Nanobody design against a 5-formyltetrahydrofolate cyclo-ligase

The surface covered by the binder lay along a helical face and the neighbouring loops of 5-formyltetrahydrofolate cyclo-ligase from Caldimicrobium sp., where hydrophobic side chains sat among lysines and other polar residues. The binder was a nanobody of 126 residues. All structures and binding effects were evaluated by computation, and none was measured.

Target sequence: MSVHQEEKTKLRSLFLAKREALSEVLVKDLSCKISQEAFKFILLQGFTKLAFYMAKGKEVSLSKAIGKSFIEGKGVYLPKTWLKERRLTFHRVYSFSDFVPGPFGLLEPNPKNEEADLGSLEVIFIPGLAFDVKGYRLGYGGGFYDRVLRETSALKVGVCYSFQLVECLPVEPHDVPVDLILTEDGTIQCQKP

Starting binder: QVQLVESGGGLVQAGGSLRLSCAASGRTFSRVGMGWFRQAQGKEREFVATIDWGDGKTYYTNSVKGRFTISRDDATNTVYLQMNSLKPEDTAIYYCAALVFFSEDEYASEDNVLYWGQGTQVTVSS

Predicted starting complex, target first:
Amino acid sequence: MSVHQEEKTKLRSLFLAKREALSEVLVKDLSCKISQEAFKFILLQGFTKLAFYMAKGKEVSLSKAIGKSFIEGKGVYLPKTWLKERRLTFHRVYSFSDFVPGPFGLLEPNPKNEEADLGSLEVIFIPGLAFDVKGYRLGYGGGFYDRVLRETSALKVGVCYSFQLVECLPVEPHDVPVDLILTEDGTIQCQKP
Amino acid sequence: QVQLVESGGGLVQAGGSLRLSCAASGRTFSRVGMGWFRQAQGKEREFVATIDWGDGKTYYTNSVKGRFTISRDDATNTVYLQMNSLKPEDTAIYYCAALVFFSEDEYASEDNVLYWGQGTQVTVSS
């Protein structure tokens, strides 16, 4: 294990513990604020083909932004997990009632629903345990979003609580940063290398 | 502009019936859940009924099961609450809501409401 991988493992444990310390009330309140900012941003930019994620545990929930996007008639895409390949595909969703059970205790879109061309998505909202001011992400270590980040043409928006935004994270040569970070304090333009 | 407008409230004697309507205007509401919540004087607002998008699955709070029926007409963006066998305990302001829900555990939570209506008073006299 490299020095960067040992440091990343320590940081993952730290940020997981900080997030688990949030009360359910606070998670809901902050998620509401962040969802409102996400949806406002979508409208201001005029985006119509949107990739979200389904929150696991105490992740920021974008469920209200998703619901409002359905009402606005936006193209909403959500991830399907392929465990063996450690990758995600994104599929069109019209309602919350047509999900199927997926891995990690998450509901996922039916894989027969229209799959997004990653080049056609306009914005993708990306979860993480931490983000730095340059847009580098500390994920869970599974590599699921790493391929998406390399392949998409979408605007990449990292989503986290404000305490998960840090000055600097360990970076590997293959890491792809996000373009923006969204917290309860608003949108932050990432510093480009 | 997204608006939910309730109608059909009023005064009714115990044992009577009322039908509440909620007209949704603006965008398409056929892709989200719709529901009714109520608030009696001096109490917190509580879940009454929801109906999901798609297959129209319905959920009710225990005190109204068998007496209230929720339905929707997606062509007119309207949701209904048929209230039969009304009791004085049903006296409340009834609010229409548009909401997100992913599972049965989420159909009853105000935390999942995207938009509220203005409310309509239902009063059931003894």
């Amino acid at each position: 294990m490299s020095v960067h991988q040992e440091e990343k493992t320590k940081l993952r444990s730290l940020f997981l513990a900080k997030r688990e310390a949030l009360s359910e009330v606070l998670v809901k309140d902050l998620s509401c604020k962040i969802s409102q900012e996400a949806f406002k941003f979508i409208l201001l930019q005029g985006f119509t083909k949107l990739a979200f994620y389904m929150a696991k545990g105490k992740e920021v929930s974008l469920s209200k932004a998703i619901g409002k996007s359905f009402i606005e008639g936006k193209g909403v895409y959500l991830p399907k997990t392929w465990l063996k390949e450690r990758r995600l595909t994104f599929h069109r969703v019209y309602s919350f009632s047509d999900f199927v059970p997926g891995p990690f205790g998450l509901l996922e879109p039916n894989p027969k629903n229209e799959e997004a061309d990653l080049g056609s998505l306009e914005v993708i909202f990306i979860p993480g345990l931490a983000f730095d001011v340059k847009g580098y992400r500390l994920g869970y270590g599974g590599g699921f979003y790493d391929r998406v980040l390399r392949e998409t043409s979408a605007l990449k928006v990292g989503v986290c609580y404000s305490f998960q935004l840090v000055e600097c994270l360990p970076v590997e040569p293959h890491d792809v940063p996000v373009d923006l970070i969204l917290t309860e304090d608003g949108t932050i333009q990432c510093q480009k290398p | 502009q997204v608006q939910l407008v309730e109608s059909g409230g009023g005064l009714v004697q115990a044992g009577g019936s009322l039908r509440l309507s909620c007209a949704a205007s603006g965008r398409t509401f056929s892709r989200v859940g719709m529901g009714w919540f109520r608030q009696a004087q001096g109490k917190e607002r509580e879940f009454v009924a929801t109906i999901d998008w798609g297959d129209g699955k319905t959920y009710y709070t225990n005190s109204v099961k068998g007496r209230f029926t929720i339905s929707r007409d997606d062509a007119t963006n309207t949701v209904y609450l048929q209230m039969n066998s009304l009791k004085p305990e049903d006296t409340a302001i009834y609010y229409c809501a548009a909401l997100v829900f992913f599972s049965e555990d989420e159909y009853a939570s105000e935390d999942n409401v995207l938009y509220w209506g203005q409310g309509t008073q239902v009063t059931v006299s003894s």

Residues are numbered sequentially along each chain, not by an antibody scheme. The helical stretch of the target presented Ser63, Lys64, Gly67, Lys68, Phe70, Ile71 and Glu72, and a loop beside it supplied Tyr94, Ser95, Phe96 and Phe99. The binder met this surface with its three binding loops, CDR1, CDR2 and CDR3. Each mutant was made from, and compared with, the current lead, meaning the best design up to that point.

1. With phenylalanine in place of Leu114 in CDR3, predicted binding came out far weaker than for the starting design. The leucine had rested against the target's Lys64 and Gly67, whereas the mutant could not be placed on the target with confidence. A glycine lets a neighbour approach the helix backbone closely, and a rigid ring may have been too bulky for that shallow spot. Leucine was kept.

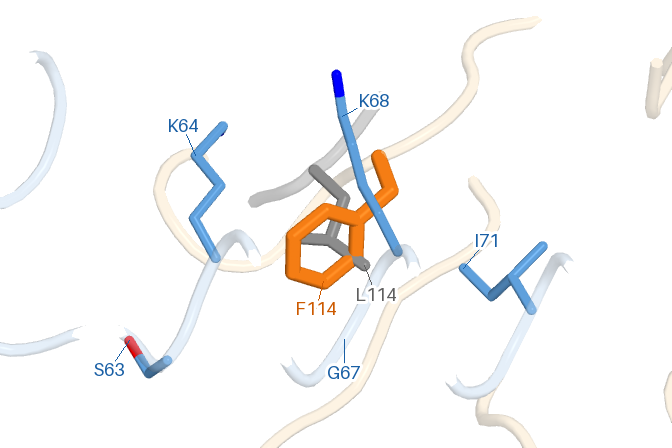
Phenylalanine (orange) in place of the binder's Leu114 (gray), with target residues in blue, including Lys64, Gly67 and Lys68. Only one of the repeated predictions is pictured each time, with dashes for its possible hydrogen bonds; the text counts only contacts that most of the models share.

2. Isoleucine in place of Asp111 in CDR3 registered as a large predicted regression from the current lead. The aspartate had lain against the target's Lys28, forming a salt bridge with it, and had made a backbone hydrogen bond to the target's Lys64. No reliable binding arrangement emerged for the mutant. A branched, wholly nonpolar side chain was probably a poor match for these charged surroundings, and the edit was dropped.

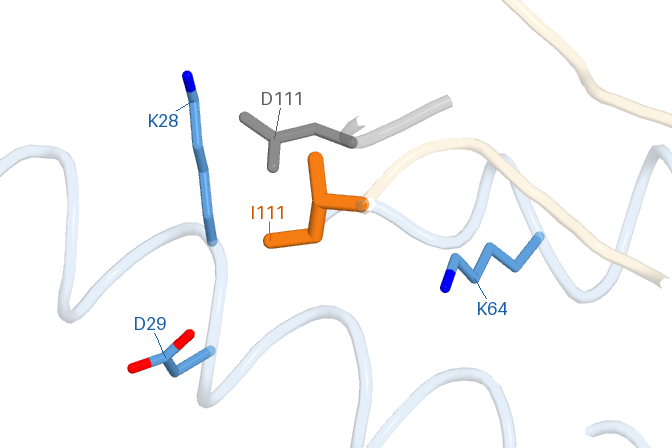
Isoleucine in place of the binder's Asp111, beside the target's Lys28, Asp29 and Lys64.

3. The modelled grip on the target tightened with serine in place of Trp53 in CDR2. The tryptophan had leaned on the target's Ser95, while the serine only grazed Ser95, Phe96 and Ser97. Elsewhere, the binder's Phe102 gained contact with the target's Leu107. A small polar residue may have suited this serine-bearing loop better than a bulky ring, perhaps also letting CDR3 settle differently. This mutant became the current lead.

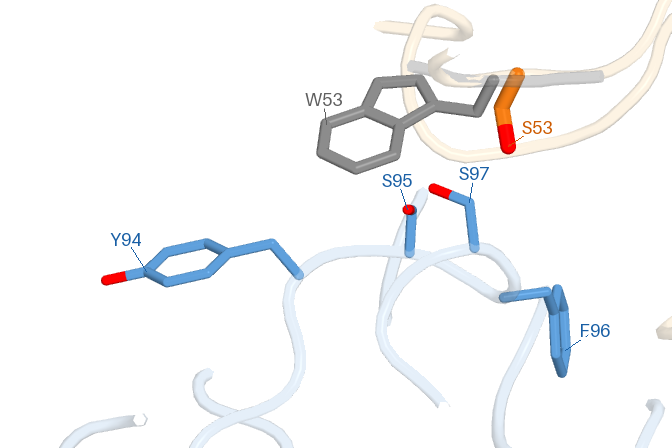
Serine in place of the binder's Trp53, beside the target loop from Tyr94 to Ser97.

4. Carrying tyrosine in place of Asp111, the computed complex appeared about as stable as that of the current lead. The salt bridge was gone, but the tyrosine still lay against the target's Lys28, kept the backbone hydrogen bond to Lys64 and added a hydrogen bond to the target's Asp29. Set beside the isoleucine result, this suggested that the position needed a side chain capable of polar interaction more than it needed a negative charge. Aspartate stayed.

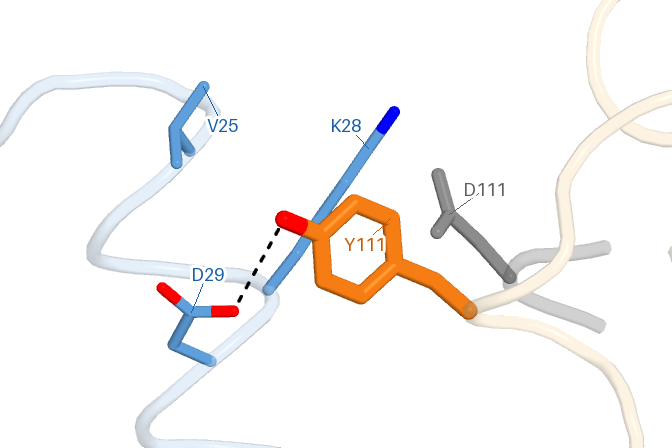
Tyrosine in place of the binder's Asp111, with the target's Val25, Lys28 and Asp29.

5. As for serine in place of Leu114, the binder was predicted to end up binding far worse. In the current lead, the leucine covered the target's Lys64, Gly67 and Lys68. Serine still touched the last two and hydrogen-bonded to the backbone of Lys64. Contacts also shifted farther away: the binder's Arg31 left the target's Phe70, the binder's Phe102 traded the target's Met54 and Leu107 for Ile66, and the binder's Val100 picked up Gly67. Since phenylalanine had also fared badly, a medium-sized aliphatic side chain seemed to seat the binder best on this helix, and leucine remained.

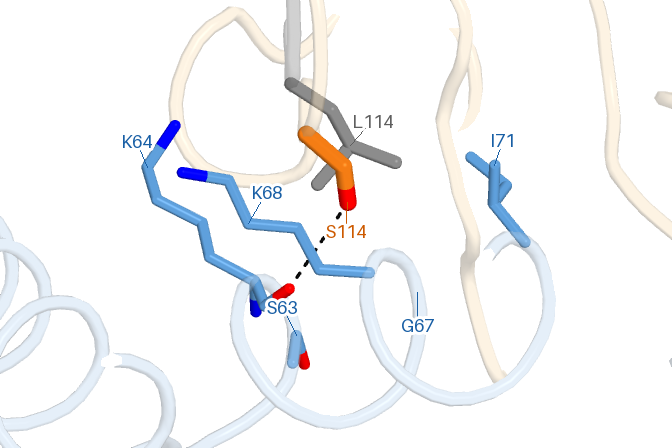
Serine in place of the binder's Leu114, against the target's Lys64, Gly67 and Lys68.

6. The mutant with tyrosine in place of Arg31 in CDR1 was expected to bind less avidly than the current lead. The arginine had lain against the target's Phe70 and Tyr94, close to the like charge of the target's Arg92. Tyrosine kept both aromatic neighbours, removed that charge pairing and reached the target's Ser95, so the local contacts did not explain the decline. The binder's Phe102 did lose the target's Leu107, which may have contributed. The edit was not carried forward.

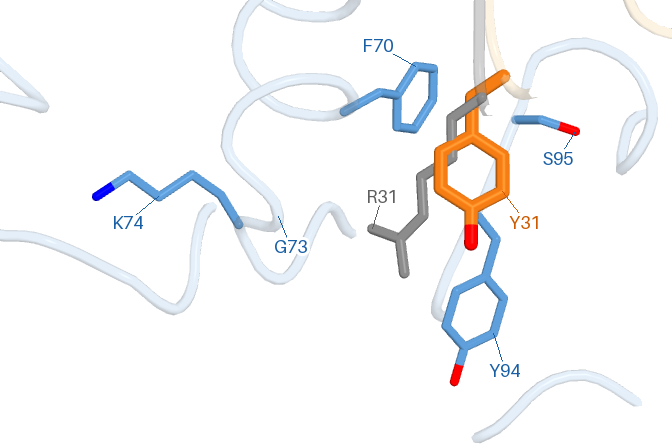
Tyrosine in place of the binder's Arg31, near the target's Phe70, Tyr94 and Ser95.

7. With isoleucine in place of Arg31, computed binding came out much weaker than for the current lead. Isoleucine held on to the target's Phe70 but touched Ser95 instead of Tyr94. That modest exchange hardly accounted for so large a loss. One possible reading was that the site preferred a long, flexible, charged side chain to either a ring or a short hydrophobic branch. Arginine was retained.

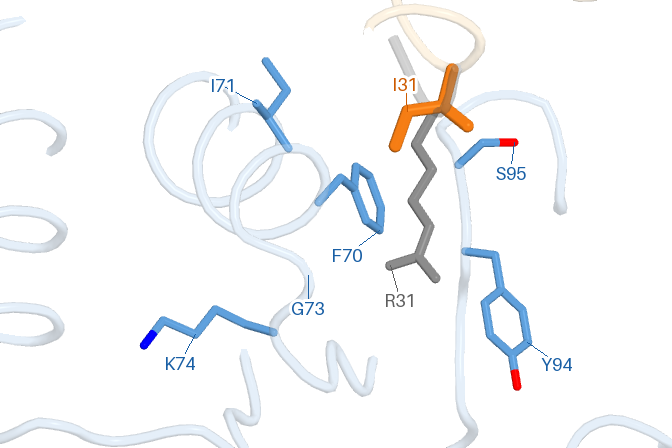
Isoleucine in place of the binder's Arg31, near the target's Phe70, Ile71, Tyr94 and Ser95.

8. Isoleucine in place of Phe29 in CDR1 marked a predicted step back from the current lead. The phenylalanine ring had rested on the target's Ile71, and the replacement found no lasting contact with the target. Hydrophobic character alone was apparently not enough, since the side chain also had to reach the helix. Phenylalanine stayed.

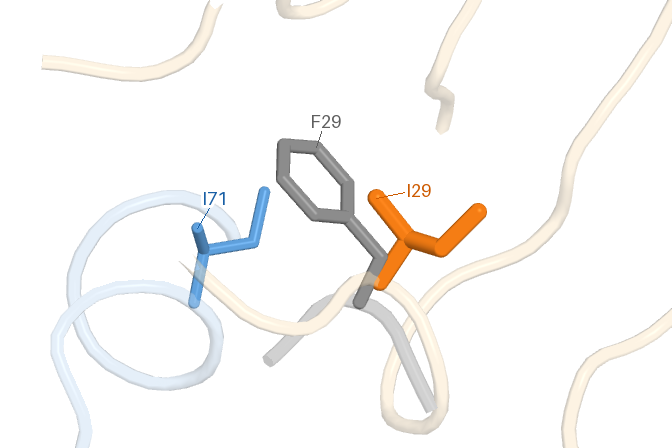
Isoleucine in place of the binder's Phe29, with the target's Ile71.

9. With glutamate in place of Asn112 in CDR3, the binder's predicted grip tightened. Both the old and the new residue only brushed the target's Lys64. Around them, the binder's Val32 gained the target's Phe96 and its Val100 gained Lys64, while its Phe102 lost the target's Ser63 and its Leu114 lost Lys68. A negative charge near this lysine-bearing face could have supplied longer-range attraction, but no salt bridge appeared and the contacts left the cause open. The mutant became the current lead, now carrying Ser53 and Glu112.

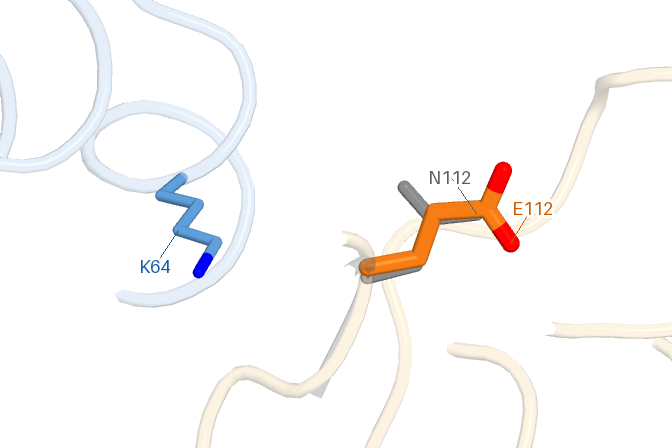
Glutamate in place of the binder's Asn112, with the target's Lys64.

10. Carrying threonine in place of Tyr115 in CDR3, the modelled complex appeared less stable than that of the current lead. The tyrosine had spanned the target's Lys68 and Ile71, as a broad ring can do across the hydrocarbon parts of such side chains. Threonine, probably too short, held neither. The binder's Val2 came into contact with Ile71 without making up the difference, and the edit was set aside.

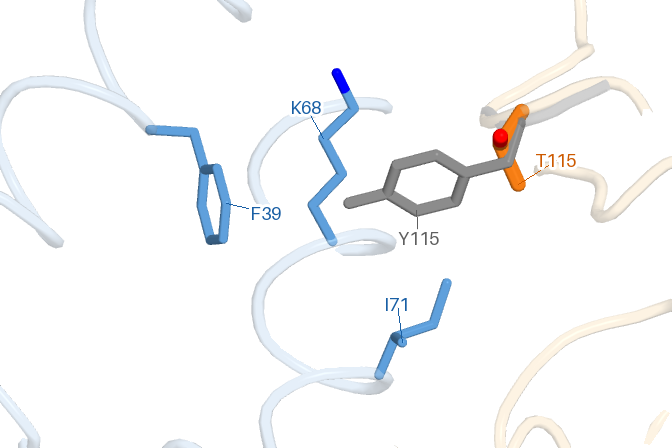
Threonine in place of the binder's Tyr115, near the target's Phe39, Lys68 and Ile71.

11. As for arginine in place of Tyr115, the binder ended up with far worse predicted binding. The tyrosine's contacts with the target's Lys68 and Ile71 gave way to a complex too uncertain to interpret. Arginine had the length that threonine lacked, but it would have brought a positive charge toward Lys68, which may have added repulsion to the loss of the ring. The current lead was unchanged.

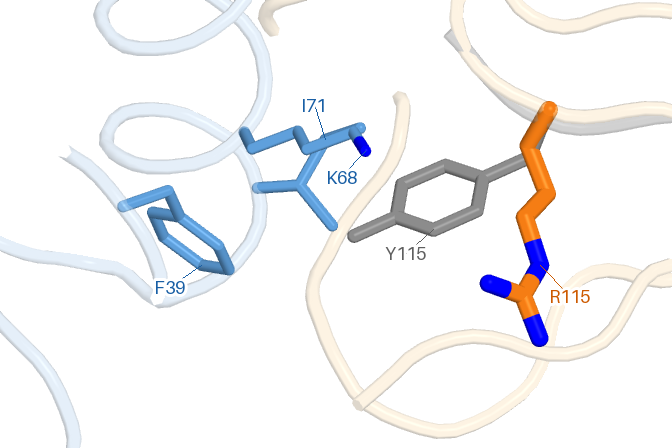
Arginine in place of the binder's Tyr115, overlaid on the earlier design's pose, with the target's Phe39, Lys68 and Ile71.

12. The mutant with glutamine in place of Ser53 was expected to bind more avidly than the current lead. Where serine had only skimmed the target loop from Ser95 to Ser97, glutamine formed a hydrogen bond to Ser97. Its longer arm plausibly brought a polar group within reach without the bulk of the original tryptophan. This mutant became the current lead, carrying Gln53 and Glu112.

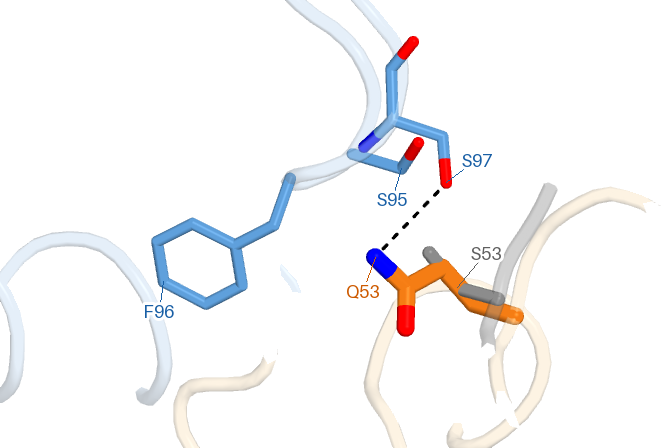
Glutamine in place of the binder's Ser53, beside the target's Ser95, Phe96 and Ser97.

13. The computed grip loosened sharply with tryptophan in place of Val32 in CDR1. The valine had sat against the target's Phe70 and Ile71, and the mutant yielded no dependable placement on the target. The likeliest explanation was crowding, with a double ring forced into a hydrophobic spot that suited a compact side chain. Valine was kept.

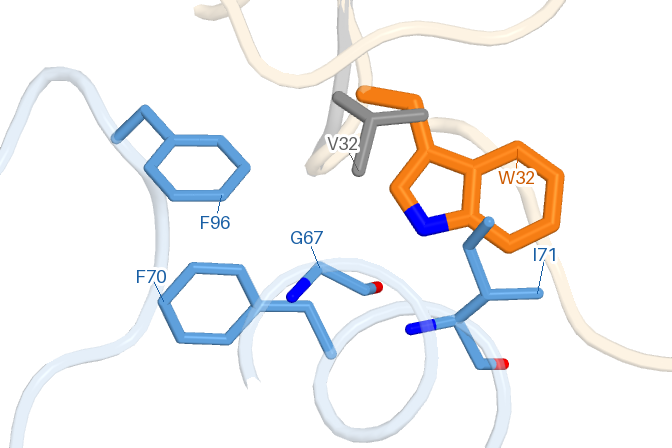
Tryptophan in place of the binder's Val32, overlaid on the earlier design's pose, with the target's Gly67, Phe70, Ile71 and Phe96.

14. Carrying tyrosine in place of Leu99 in CDR3, the predicted complex appeared less stable than that of the current lead. The leucine had made only glancing contact with the target's Phe96, and the tyrosine made none that persisted. The binder's Phe102, however, lost its contact with the target's Phe99. Position 99 of the binder may therefore have mattered indirectly, by supporting the shape of CDR3. The edit was discarded.

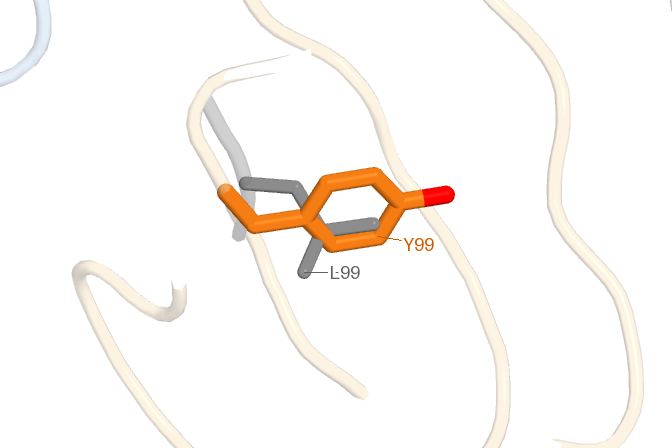
Tyrosine in place of the binder's Leu99, with no target residue close enough to be drawn.

15. As for lysine in place of Tyr115, the binder was computed to bind far worse. Lysine kept no steady hold on the target's Lys68 or Ile71. The binder's Val2 and Leu114 moved onto Ile71, but its Phe29 came away from that residue and its Arg27 lost a salt bridge with the target's Glu72, so the disturbance extended into CDR1. Both positive replacements had now cost more than neutral threonine, consistent with repulsion near Lys68. Tyrosine remained.

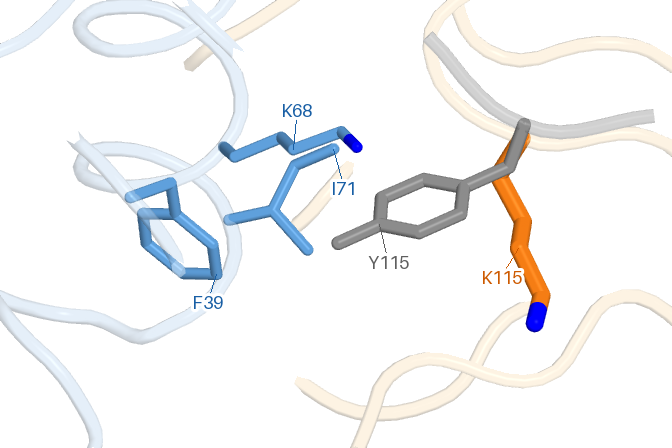
Lysine in place of the binder's Tyr115, near the target's Phe39, Lys68 and Ile71.

16. The mutant with valine in place of Phe102 in CDR3 was expected to bind less avidly than the current lead. The phenylalanine had nestled among the target's Met54, Phe96, Phe99 and Leu107, of which valine reached only Phe96. This hydrophobic cluster seemed to need a side chain large enough to fill it, and the ring was retained.

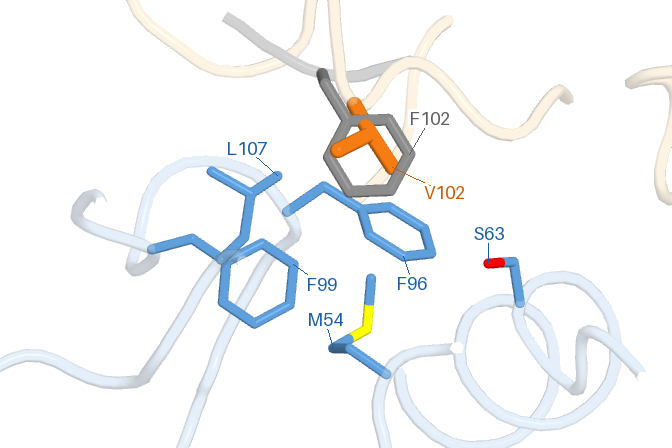
Valine in place of the binder's Phe102, with the target's Met54, Phe96, Phe99 and Leu107.

17. With lysine in place of Arg31, predicted binding came out about equal to that of the current lead. Lysine lay against the target's Ser95 and gave up the arginine's contacts with Phe70 and Tyr94. Tyrosine had kept those contacts and still done worse, so a flexible, positively charged side chain seemed to matter more than that packing, although the contacts did not show why. With nothing gained, arginine stayed.

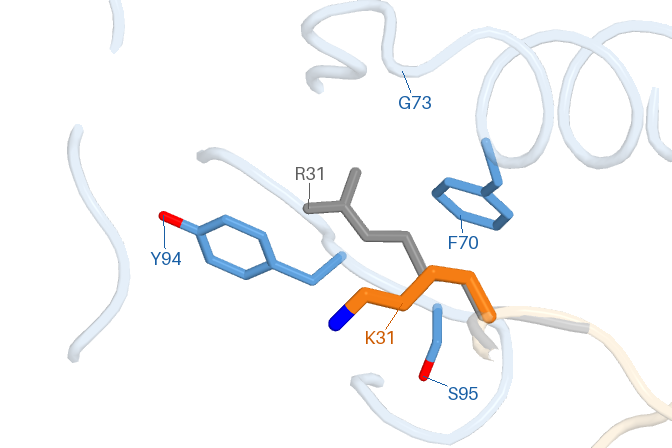
Lysine in place of the binder's Arg31, near the target's Phe70, Tyr94 and Ser95.

18. Isoleucine in place of Val100 in CDR3 brought essentially no predicted change from the current lead. Both side chains touched the target's Ser63, Lys64 and Phe96. The site apparently had room for an extra carbon but offered it no new partner, and valine was kept.

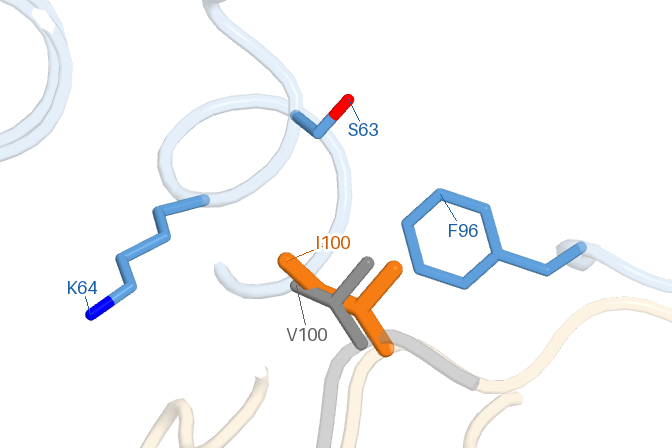
Isoleucine in place of the binder's Val100, against the target's Ser63, Lys64 and Phe96.

The best design overall was mutant 12, which differed from the start by glutamine in place of Trp53 and glutamate in place of Asn112. It was predicted to bind far better than the starting design, and its interface was modelled with confidence.

Final binder: QVQLVESGGGLVQAGGSLRLSCAASGRTFSRVGMGWFRQAQGKEREFVATIDQGDGKTYYTNSVKGRFTISRDDATNTVYLQMNSLKPEDTAIYYCAALVFFSEDEYASEDEVLYWGQGTQVTVSS

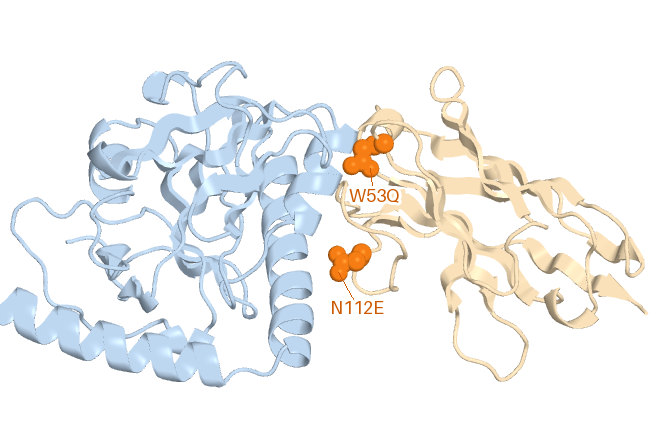
The whole final complex, with the target in pale blue, the binder in pale orange and the binder's changed side chains, Gln53 and Glu112, as orange spheres.

The predictions favored a binder whose hydrophobic side chains were closely matched in size to this surface. Aromatic rings did best at binder position 102, in the target's cluster of Met54, Phe96, Phe99 and Leu107, and at positions 29 and 115, around the target's Ile71. Aliphatic residues suited the other central positions: valine at 32 against the target's Phe70 and Ile71, leucine at 114 over its Gly67, and valine or isoleucine at 100 beside its Phe96.

Around that core, the predictions favored polar residues on the binder: glutamine at 53 to reach the target's Ser97, arginine or lysine at 31, aspartate or tyrosine at 111 beside the target's Lys28, and glutamate at 112 near its Lys64. The binder's Arg27, paired with the target's Glu72, and its Val113, with a backbone hydrogen bond to Lys64, also belonged to the final interface but were never varied. The predictions argued against bulky rings at binder positions 32, 53, 99 and 114, smaller side chains at 29, 102, 114 and 115, isoleucine at 31 or 111, tyrosine at 31, and a positive charge at 115.